# Changing an antibody Fv against YecH

The target was YecH, an uncharacterized protein from Escherichia coli. Its site combined a strand, a helical face and adjoining loops.

Target sequence: MDSIHGHEVLNMMIESGEQYTHASLEAAIKARFGEQARFHTCSAEGMTAGELVAFLAAKGKFIPSKDGFSTDQSKICRH

Starting Fv: VH: QVQLQQSGPRLVRPSQTLSLTCAISGDSVSSSDSTWSWIRQSPSRGLEWLGRTYYRSSWYDDYAVSVKSRITVNPDTSRNQFTLQLNSVTPEDTALYYCARSSSDDDRLGMEFDYWGQGTLVTVSS VL: QSALTQPASVSGSPGQSITISCTGTSSNIGIFNLVSWYQQHPDKAPKVLLYEVSKRASGVSSRFSGSKSGNTASLTISGLQAEDQADYHCSSFDVKNPLVFGGGTKLTVL

In silico complex, binder last:
Amino acid sequence: MDSIHGHEVLNMMIESGEQYTHASLEAAIKARFGEQARFHTCSAEGMTAGELVAFLAAKGKFIPSKDGFSTDQSKICRH
Amino acid sequence: QVQLQQSGPRLVRPSQTLSLTCAISGDSVSSSDSTWSWIRQSPSRGLEWLGRTYYRSSWYDDYAVSVKSRITVNPDTSRNQFTLQLNSVTPEDTALYYCARSSSDDDRLGMEFDYWGQGTLVTVSS
Amino acid sequence: QSALTQPASVSGSPGQSITISCTGTSSNIGIFNLVSWYQQHPDKAPKVLLYEVSKRASGVSSRFSGSKSGNTASLTISGLQAEDQADYHCSSFDVKNPLVFGGGTKLTVL
């Protein structure tokens, strides 16, 4: 099973235009990529959806609002 | 060159609020390339990261689980500083407190503390 | 009780190599390549040596190297010098706490 790059989750969020919570984002990732999918970034490998959400939050990749969070193109790593 | 200068009281009574200030020179507290942390050190617990504040299009904060209910880290852009407030202190909060900067880019989490304040030994005692 | 486990002390002779371990779990060191190492001399603030497991901070000697395997990260100091006598601390990203430290290791140069 190929690992999915965390950028694809950021792109999914941008395409949907939705506001998320940790729980709703995890559910959306699982619906889009599968319950058993694994994720990676430059500094992490083999993450579950929940672990990826925690990692992206800690990197400041989410833009908070009163109703949850979103992201935008400026948060996507160019390298 | 970045420098961090700490100030604040060195003796705090139990149940009171510990407040410390870290003044920054050579960088901006609102720099999108930096994060601003408080870390403490004690003989029994070693180094403990307490929390941080940083600016990335908006202000963010993160706090260690062990202190999350009692801690606030606030930036002050007008004075180019950031503060620690730790409420309801007990003698277990006695420690050497440091402020520290970490730089980060898109792929780093600010895990590299490259500049540290001079340290403030805070005693919590009656 | 630190989230990451380091030996309390390590010793070596000048010229030798020594290794300091830092053991965590799959929720920190196991998944993430975000281990940092710090050197701390008495009465001084810690100084960063390595970040992202093996990358050296600016100005740090190539005598300091890092690696990880499974849930254990390692700092290796080659060509041990008297000035290397200090406390050494590891840190990592953690899913729950975002940042955790080891308990520290006292290196004695004999």

Residues are numbered sequentially along each chain, with VH and VL marking the binder's. All structures and binding effects came from computation, not measurement.

On the target, Ser43 to Met47 offered backbone hydrogen bonds, while Met47, Phe55 and Ala58 provided nonpolar surface. VL covered this region, including acidic Glu45 and Glu51, and VH reached basic Lys59 and Lys61. The starting Fv was the first baseline, the best design so far against which a new one was compared.

## Design 1: VL Ile31 to Tyr and Asn33 to Ser

This pair underperformed the baseline in silico. VL Ile31 and Asn33 had made backbone hydrogen bonds with target Glu45 and Ser43, and the isoleucine lay against target Met47. The changed Fv could not be placed reliably, so contacts offered no explanation.

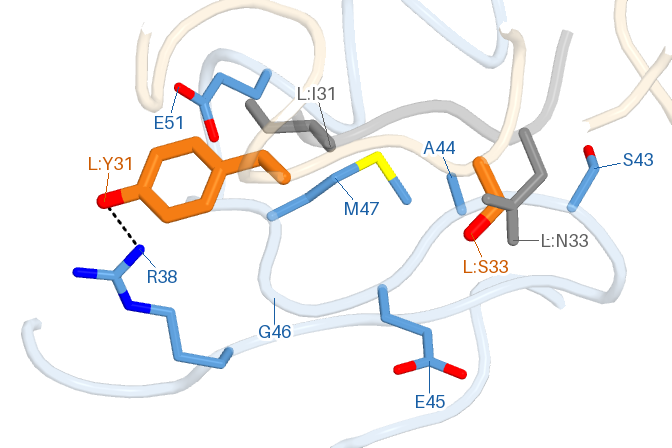
VL Ile31 to Tyr and Asn33 to Ser, with old side chains gray, new ones orange, and target residues, including Ser43, Glu45 and Met47, blue. Here and below, any dashes link polar atoms that lie close in one sampled model; some don't hold up in repeat predictions, and the text doesn't count them.

## Design 2: VH Tyr54 to His and Asp106 to Tyr

In silico, the design underperformed the starting Fv. VH Tyr54 had only grazed the target, whereas the VH Asp106 backbone had bonded to target Lys59 and Lys61. No dependable model of the new complex emerged, leaving the cause open.

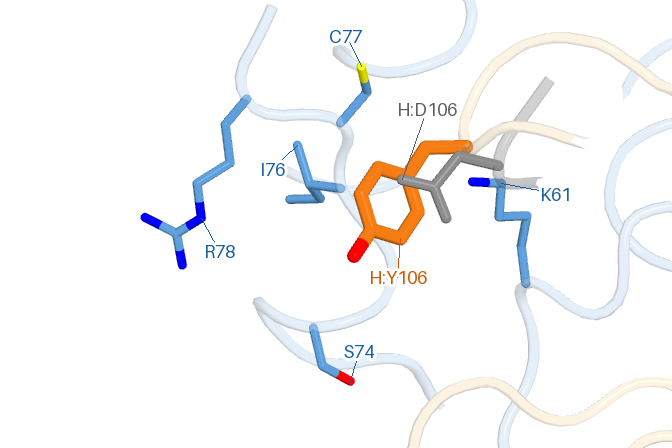
VH Asp106 to Tyr, shown with target Lys61, Cys77 and Arg78.

## Design 3: VL Ile31 to Val and Asn33 to Tyr

These changes outperformed the baseline by a wide margin in silico and were carried forward. Both backbone bonds survived, and VL Val31 still touched target Met47. VL Tyr33 rested against target Glu45 as well as Ser43. Its ring plausibly covered the strand better than asparagine had, although the two changes were not separated.

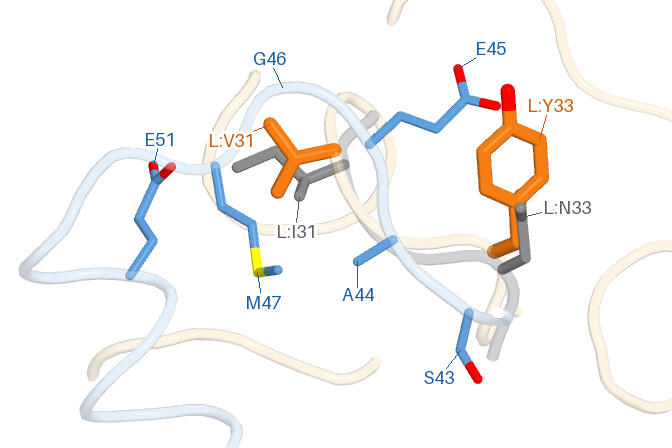
VL Ile31 to Val and Asn33 to Tyr, with target Ser43, Glu45 and Met47.

## Design 4: VH Tyr60 to Val; VL Val31 to Ile, Phe32 to Ser and Phe93 to Tyr

The combination roughly matched the baseline in silico and was not kept. VH Val60 lost hydrogen bonds to target Phe62 and Lys75, and VL Ser32 gave up target Met47 and Phe55. As the Fv shifted, VL Ile31 reached target Glu51 and VL Tyr93 bonded to the target's Phe55 backbone. Gains and losses may have cancelled.

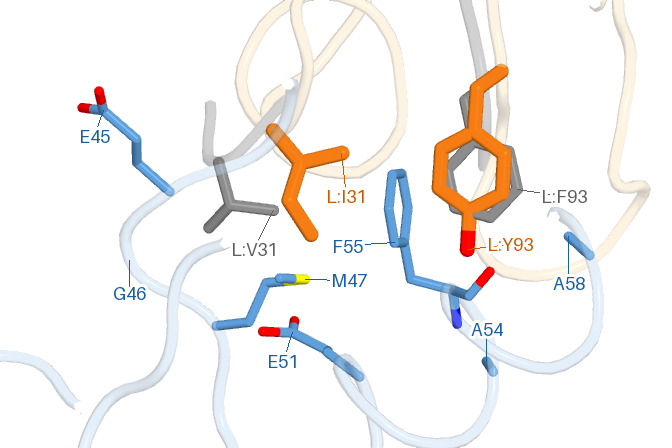
VL Val31 to Ile and Phe93 to Tyr, with target Met47, Glu51 and Phe55.

## Design 5: VH Arg56 to Lys; VL Tyr33 to Ile, Phe93 to Tyr and Val95 to Leu

This design greatly underperformed in silico. It removed the VL Tyr33 ring from target Ser43 and Glu45 and enlarged two side chains facing the target helix. Without a trustworthy structure, no single change could be blamed.

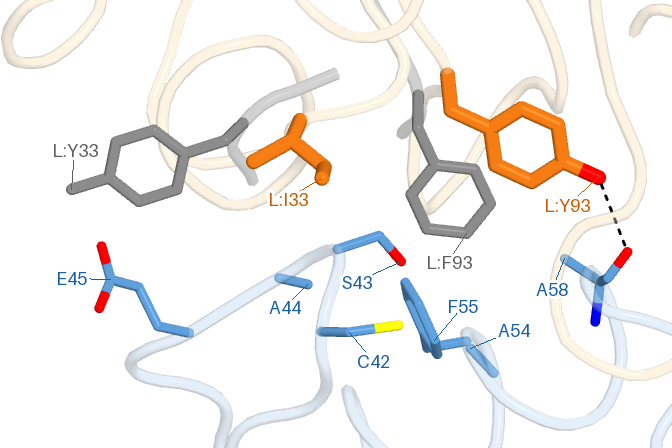
VL Tyr33 to Ile and Phe93 to Tyr, with target Ser43, Glu45 and Phe55.

## Design 6: VH Asp33 to Ser and Arg108 to Asp; VL Val95 to Ala and Pro98 to Ile

Together these outperformed design 3 in silico, giving a new baseline. VH Arg108 had merely brushed target Lys59; aspartate settled against it and formed a salt bridge with target Lys61. Reversing the charge beside two lysines probably helped, though it was not tested alone. VL Ala95 kept target Glu51 but lost Ala54, while VH position 33 and VL position 98 made no lasting contact before or after.

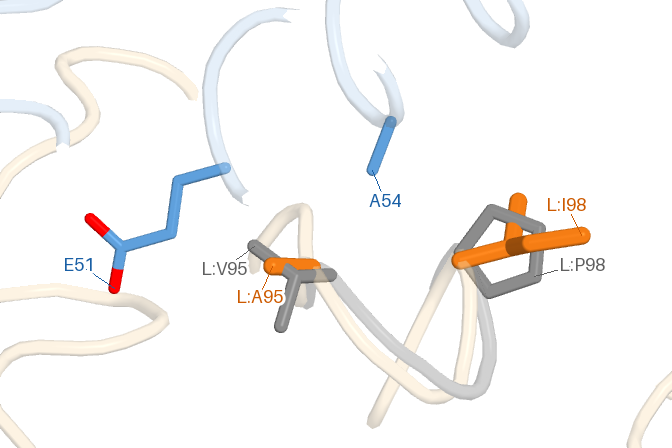
VL Val95 to Ala and Pro98 to Ile, with target Glu51 and Ala54.

## Design 7: VH Leu109 to Pro and Gly110 to Lys

The pair outperformed the baseline in silico and replaced it. The local contacts did not explain this: VH Pro109 still touched target Lys59 but lost the backbone bond to it, and VH Lys110 brought a positive charge near that same lysine. Adding proline and removing glycine may have stiffened the loop usefully. Elsewhere, VH Tyr60 gained hydrogen bonds to target Phe62 and Lys75.

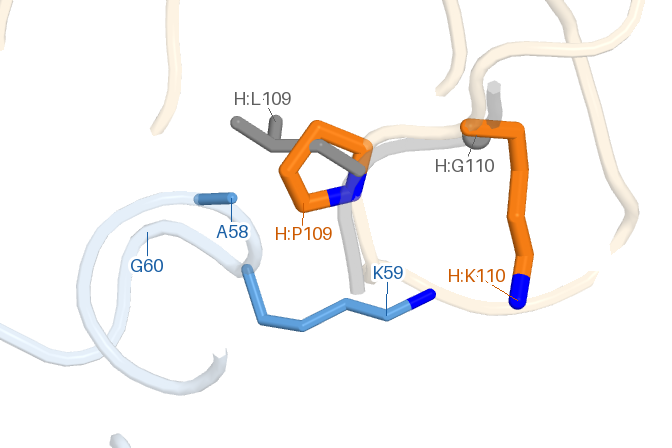
VH Leu109 to Pro and Gly110 to Lys, with target Ala58, Lys59 and Gly60.

## Design 8: VH Asp107 to Ala; VL Ser27 to Glu

This design probably underperformed in silico, so design 7 stayed. VL Ser27 had hydrogen-bonded to target Glu51, and glutamate instead set two negative charges together, a likely penalty. Neither residue at VH position 107 touched the target consistently.

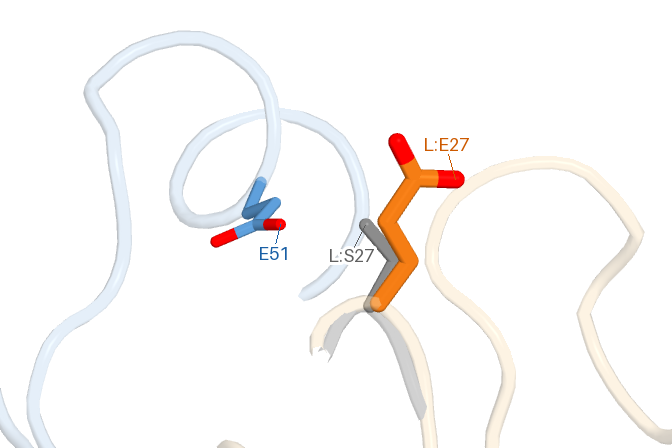
VL Ser27 to Glu, shown with target Glu51.

## Design 9: VH Asp108 to Arg; VL Tyr33 to Ile, Phe93 to Tyr and Ala95 to Leu

In silico, this set underperformed by a large margin. Its position on the target was uncertain, but it lacked both the acid that had paired with target Lys61 and the tyrosine that had bonded to target Glu45. It shared three new VL residues with design 5, suggesting that at least one was poorly tolerated.

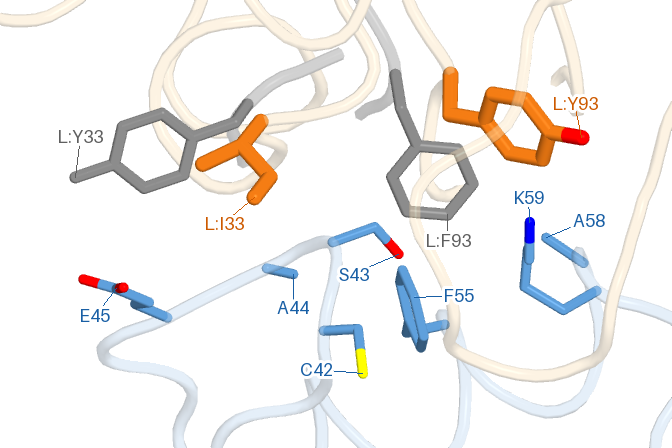
VL Tyr33 to Ile and Phe93 to Tyr, with target Ser43, Phe55 and Ala58.

## Design 10: VL Tyr33 to Asp and Ile98 to Pro

The result heavily underperformed the baseline in silico. VL Asp33 retained only the backbone bond to target Ser43; a short acid presumably made a poor neighbor for target Glu45. VL position 98 still had no stable contact. Across the interface, VH Asp108 lost its salt bridge and VH Tyr60 its bond to target Lys75.

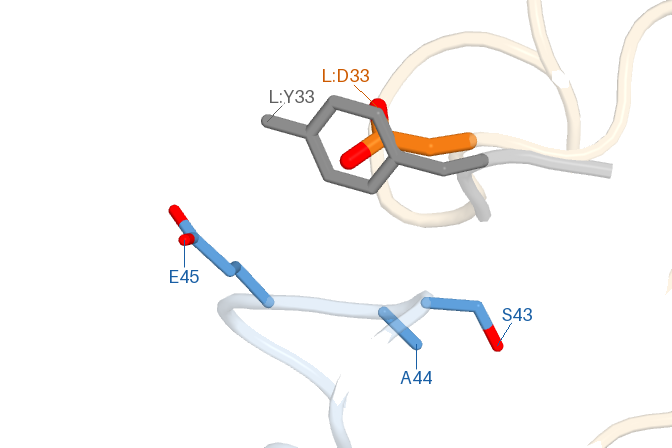
VL Tyr33 to Asp, with target Ser43, Ala44 and Glu45.

## Design 11: VH Pro109 to Arg; VL Ala95 to Ile

These larger side chains greatly underperformed in silico. Both added contacts: VH Arg109 hydrogen-bonded with target Lys59, and VL Ile95 reached target Ala54 and Phe55. However, VH Asp108 let go of target Lys59 and Lys61, and VH Tyr60 of target Lys75. The new contacts were apparently worth less than those lost.

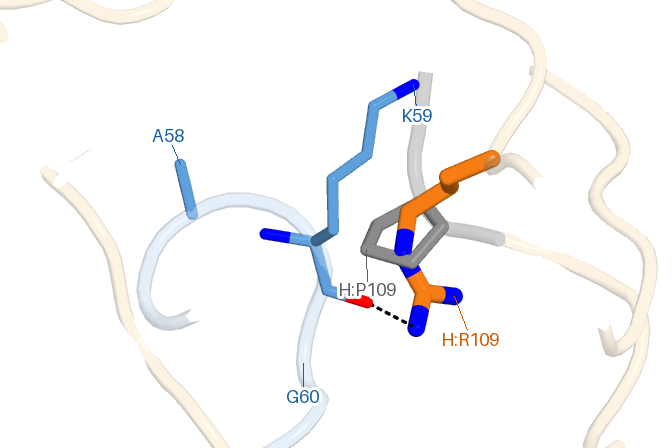
VH Pro109 to Arg, with target Ala58, Lys59 and Gly60.

## Design 12: VH Pro109 to Arg; VL Tyr33 to Asp

Combined, these changes underperformed severely in silico. VH Arg109 gained a backbone bond to target Lys59, but VL Asp33 lacked the bond to target Glu45. The links from VH Asp108 to target Lys61 and from VH Tyr60 to target Lys75 vanished again, pointing to a cause shared with designs 10 and 11.

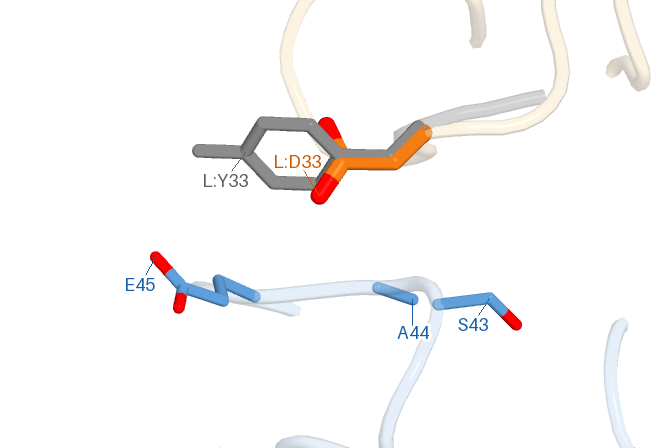
VL Tyr33 to Asp, shown with target Ser43 through Glu45.

## Design 13: VH Asp107 to Glu; VL Val31 to Arg

The baseline outperformed this design in silico. VL Arg31 formed a salt bridge with target Glu51 but also approached target Arg38, while VH Glu107 only skimmed target Cys77. Repulsion between the arginines, or loss of the VH Tyr60 bond to target Lys75, may have outweighed the gain.

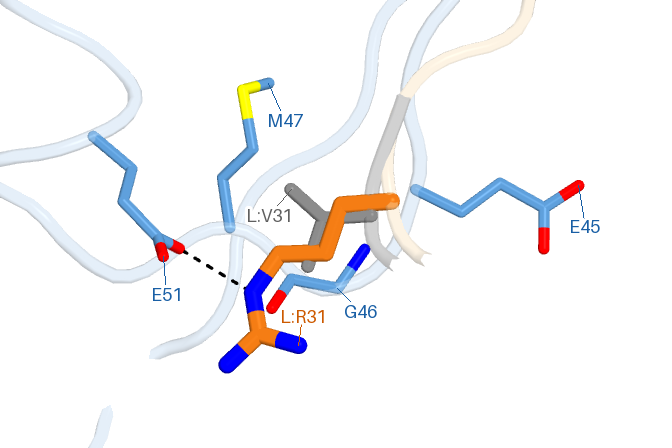
VL Val31 to Arg, with target Gly46, Met47 and Glu51.

## Design 14: VL Val31 to His and Tyr33 to His

The histidines performed on a par with the baseline in silico and were not adopted. Both preserved the backbone pairing. VL His31 traded contact with target Met47 for hydrogen bonds to Gly46 and Glu51. VL His33 touched target Ser43 and bonded to Glu45, suggesting that another polar ring could stand in for tyrosine.

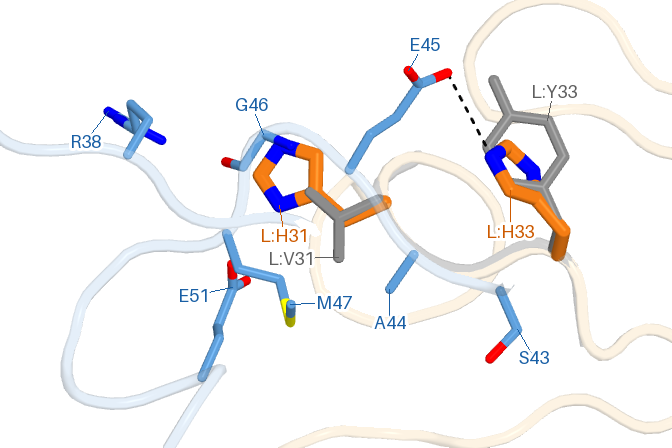
VL Val31 to His and Tyr33 to His, with target Ser43, Glu45, Gly46 and Glu51.

## Design 15: VL Ser26 to Asn and Phe93 to Tyr

This pair underperformed substantially in silico. VL Asn26 lost a faint contact with target Glu51, and VL Tyr93 met target Phe55 and Ala58 as phenylalanine had. The large drop may have been indirect, since VL Ser27, VL Val31 and VH Tyr60 lost target Glu51, Met47 and Lys75, respectively.

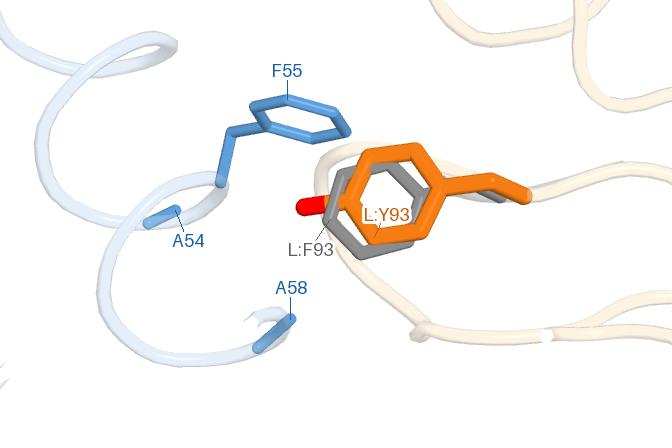
VL Phe93 to Tyr, with target Ala54, Phe55 and Ala58.

## Design 16: VL Val31 to Asn and Phe32 to His

In silico, the baseline far outperformed this design. Both old side chains had covered target Met47, with VL Phe32 also meeting target Ala44 and Phe55. Making both polar at once may have been costly, but the modelled complex was too uncertain to confirm it.

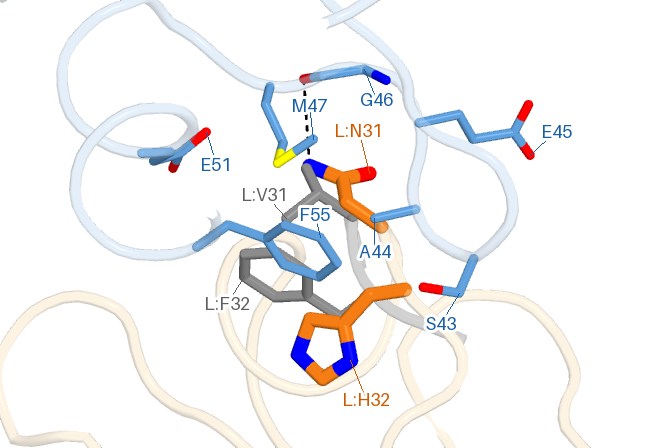
VL Val31 to Asn and Phe32 to His, with target Ala44, Met47 and Phe55.

## What YecH wanted from a binder

Design 7 was best overall, far outperforming the starting Fv in silico. It carried VH Ser33, Asp108, Pro109 and Lys110, with VL Val31, Tyr33, Ala95 and Ile98.

Final Fv: VH: QVQLQQSGPRLVRPSQTLSLTCAISGDSVSSSSSTWSWIRQSPSRGLEWLGRTYYRSSWYDDYAVSVKSRITVNPDTSRNQFTLQLNSVTPEDTALYYCARSSSDDDDPKMEFDYWGQGTLVTVSS VL: QSALTQPASVSGSPGQSITISCTGTSSNIGVFYLVSWYQQHPDKAPKVLLYEVSKRASGVSSRFSGSKSGNTASLTISGLQAEDQADYHCSSFDAKNILVFGGGTKLTVL

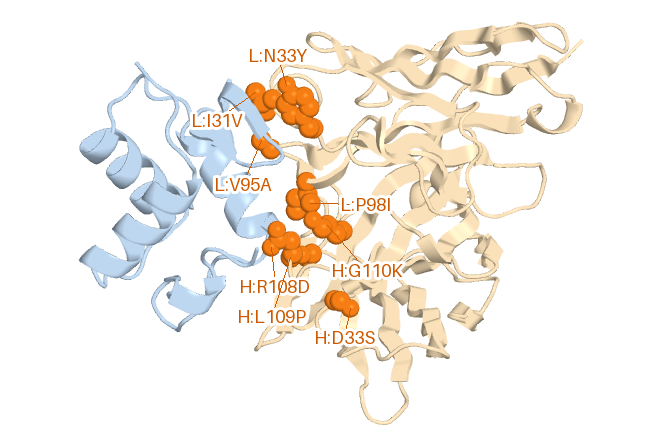
The final complex, with the target pale blue, the binder pale orange and side chains differing from the start as orange spheres.

In VL, the predictions favored backbone pairing of positions 31 and 33 with target Glu45 and Ser43. They preferred a hydrogen-bonding ring, tyrosine or histidine, at 33 and accepted valine, isoleucine or histidine at 31. VL Phe32 and Phe93 covered the nonpolar patch around target Phe55, while small VL Ser27 and Ala95 met target Glu51.

In VH, they favored an acid at 108 facing target Lys61, followed by Pro109 and Lys110. VH Arg52 bonded to the target's Ala58 backbone, and VH Tyr60 to target Phe62 and Lys75.

The predictions argued against acids at VL 33 and probably VL 27, arginine at VL 31, VH 108 or VH 109, and leucine or isoleucine at VL 95. Tyrosine at VL 93 never appeared in an improved design. Because every change came with others, these preferences remained inferences, but preserving the existing contacts generally fared better in silico than adding new ones at their expense.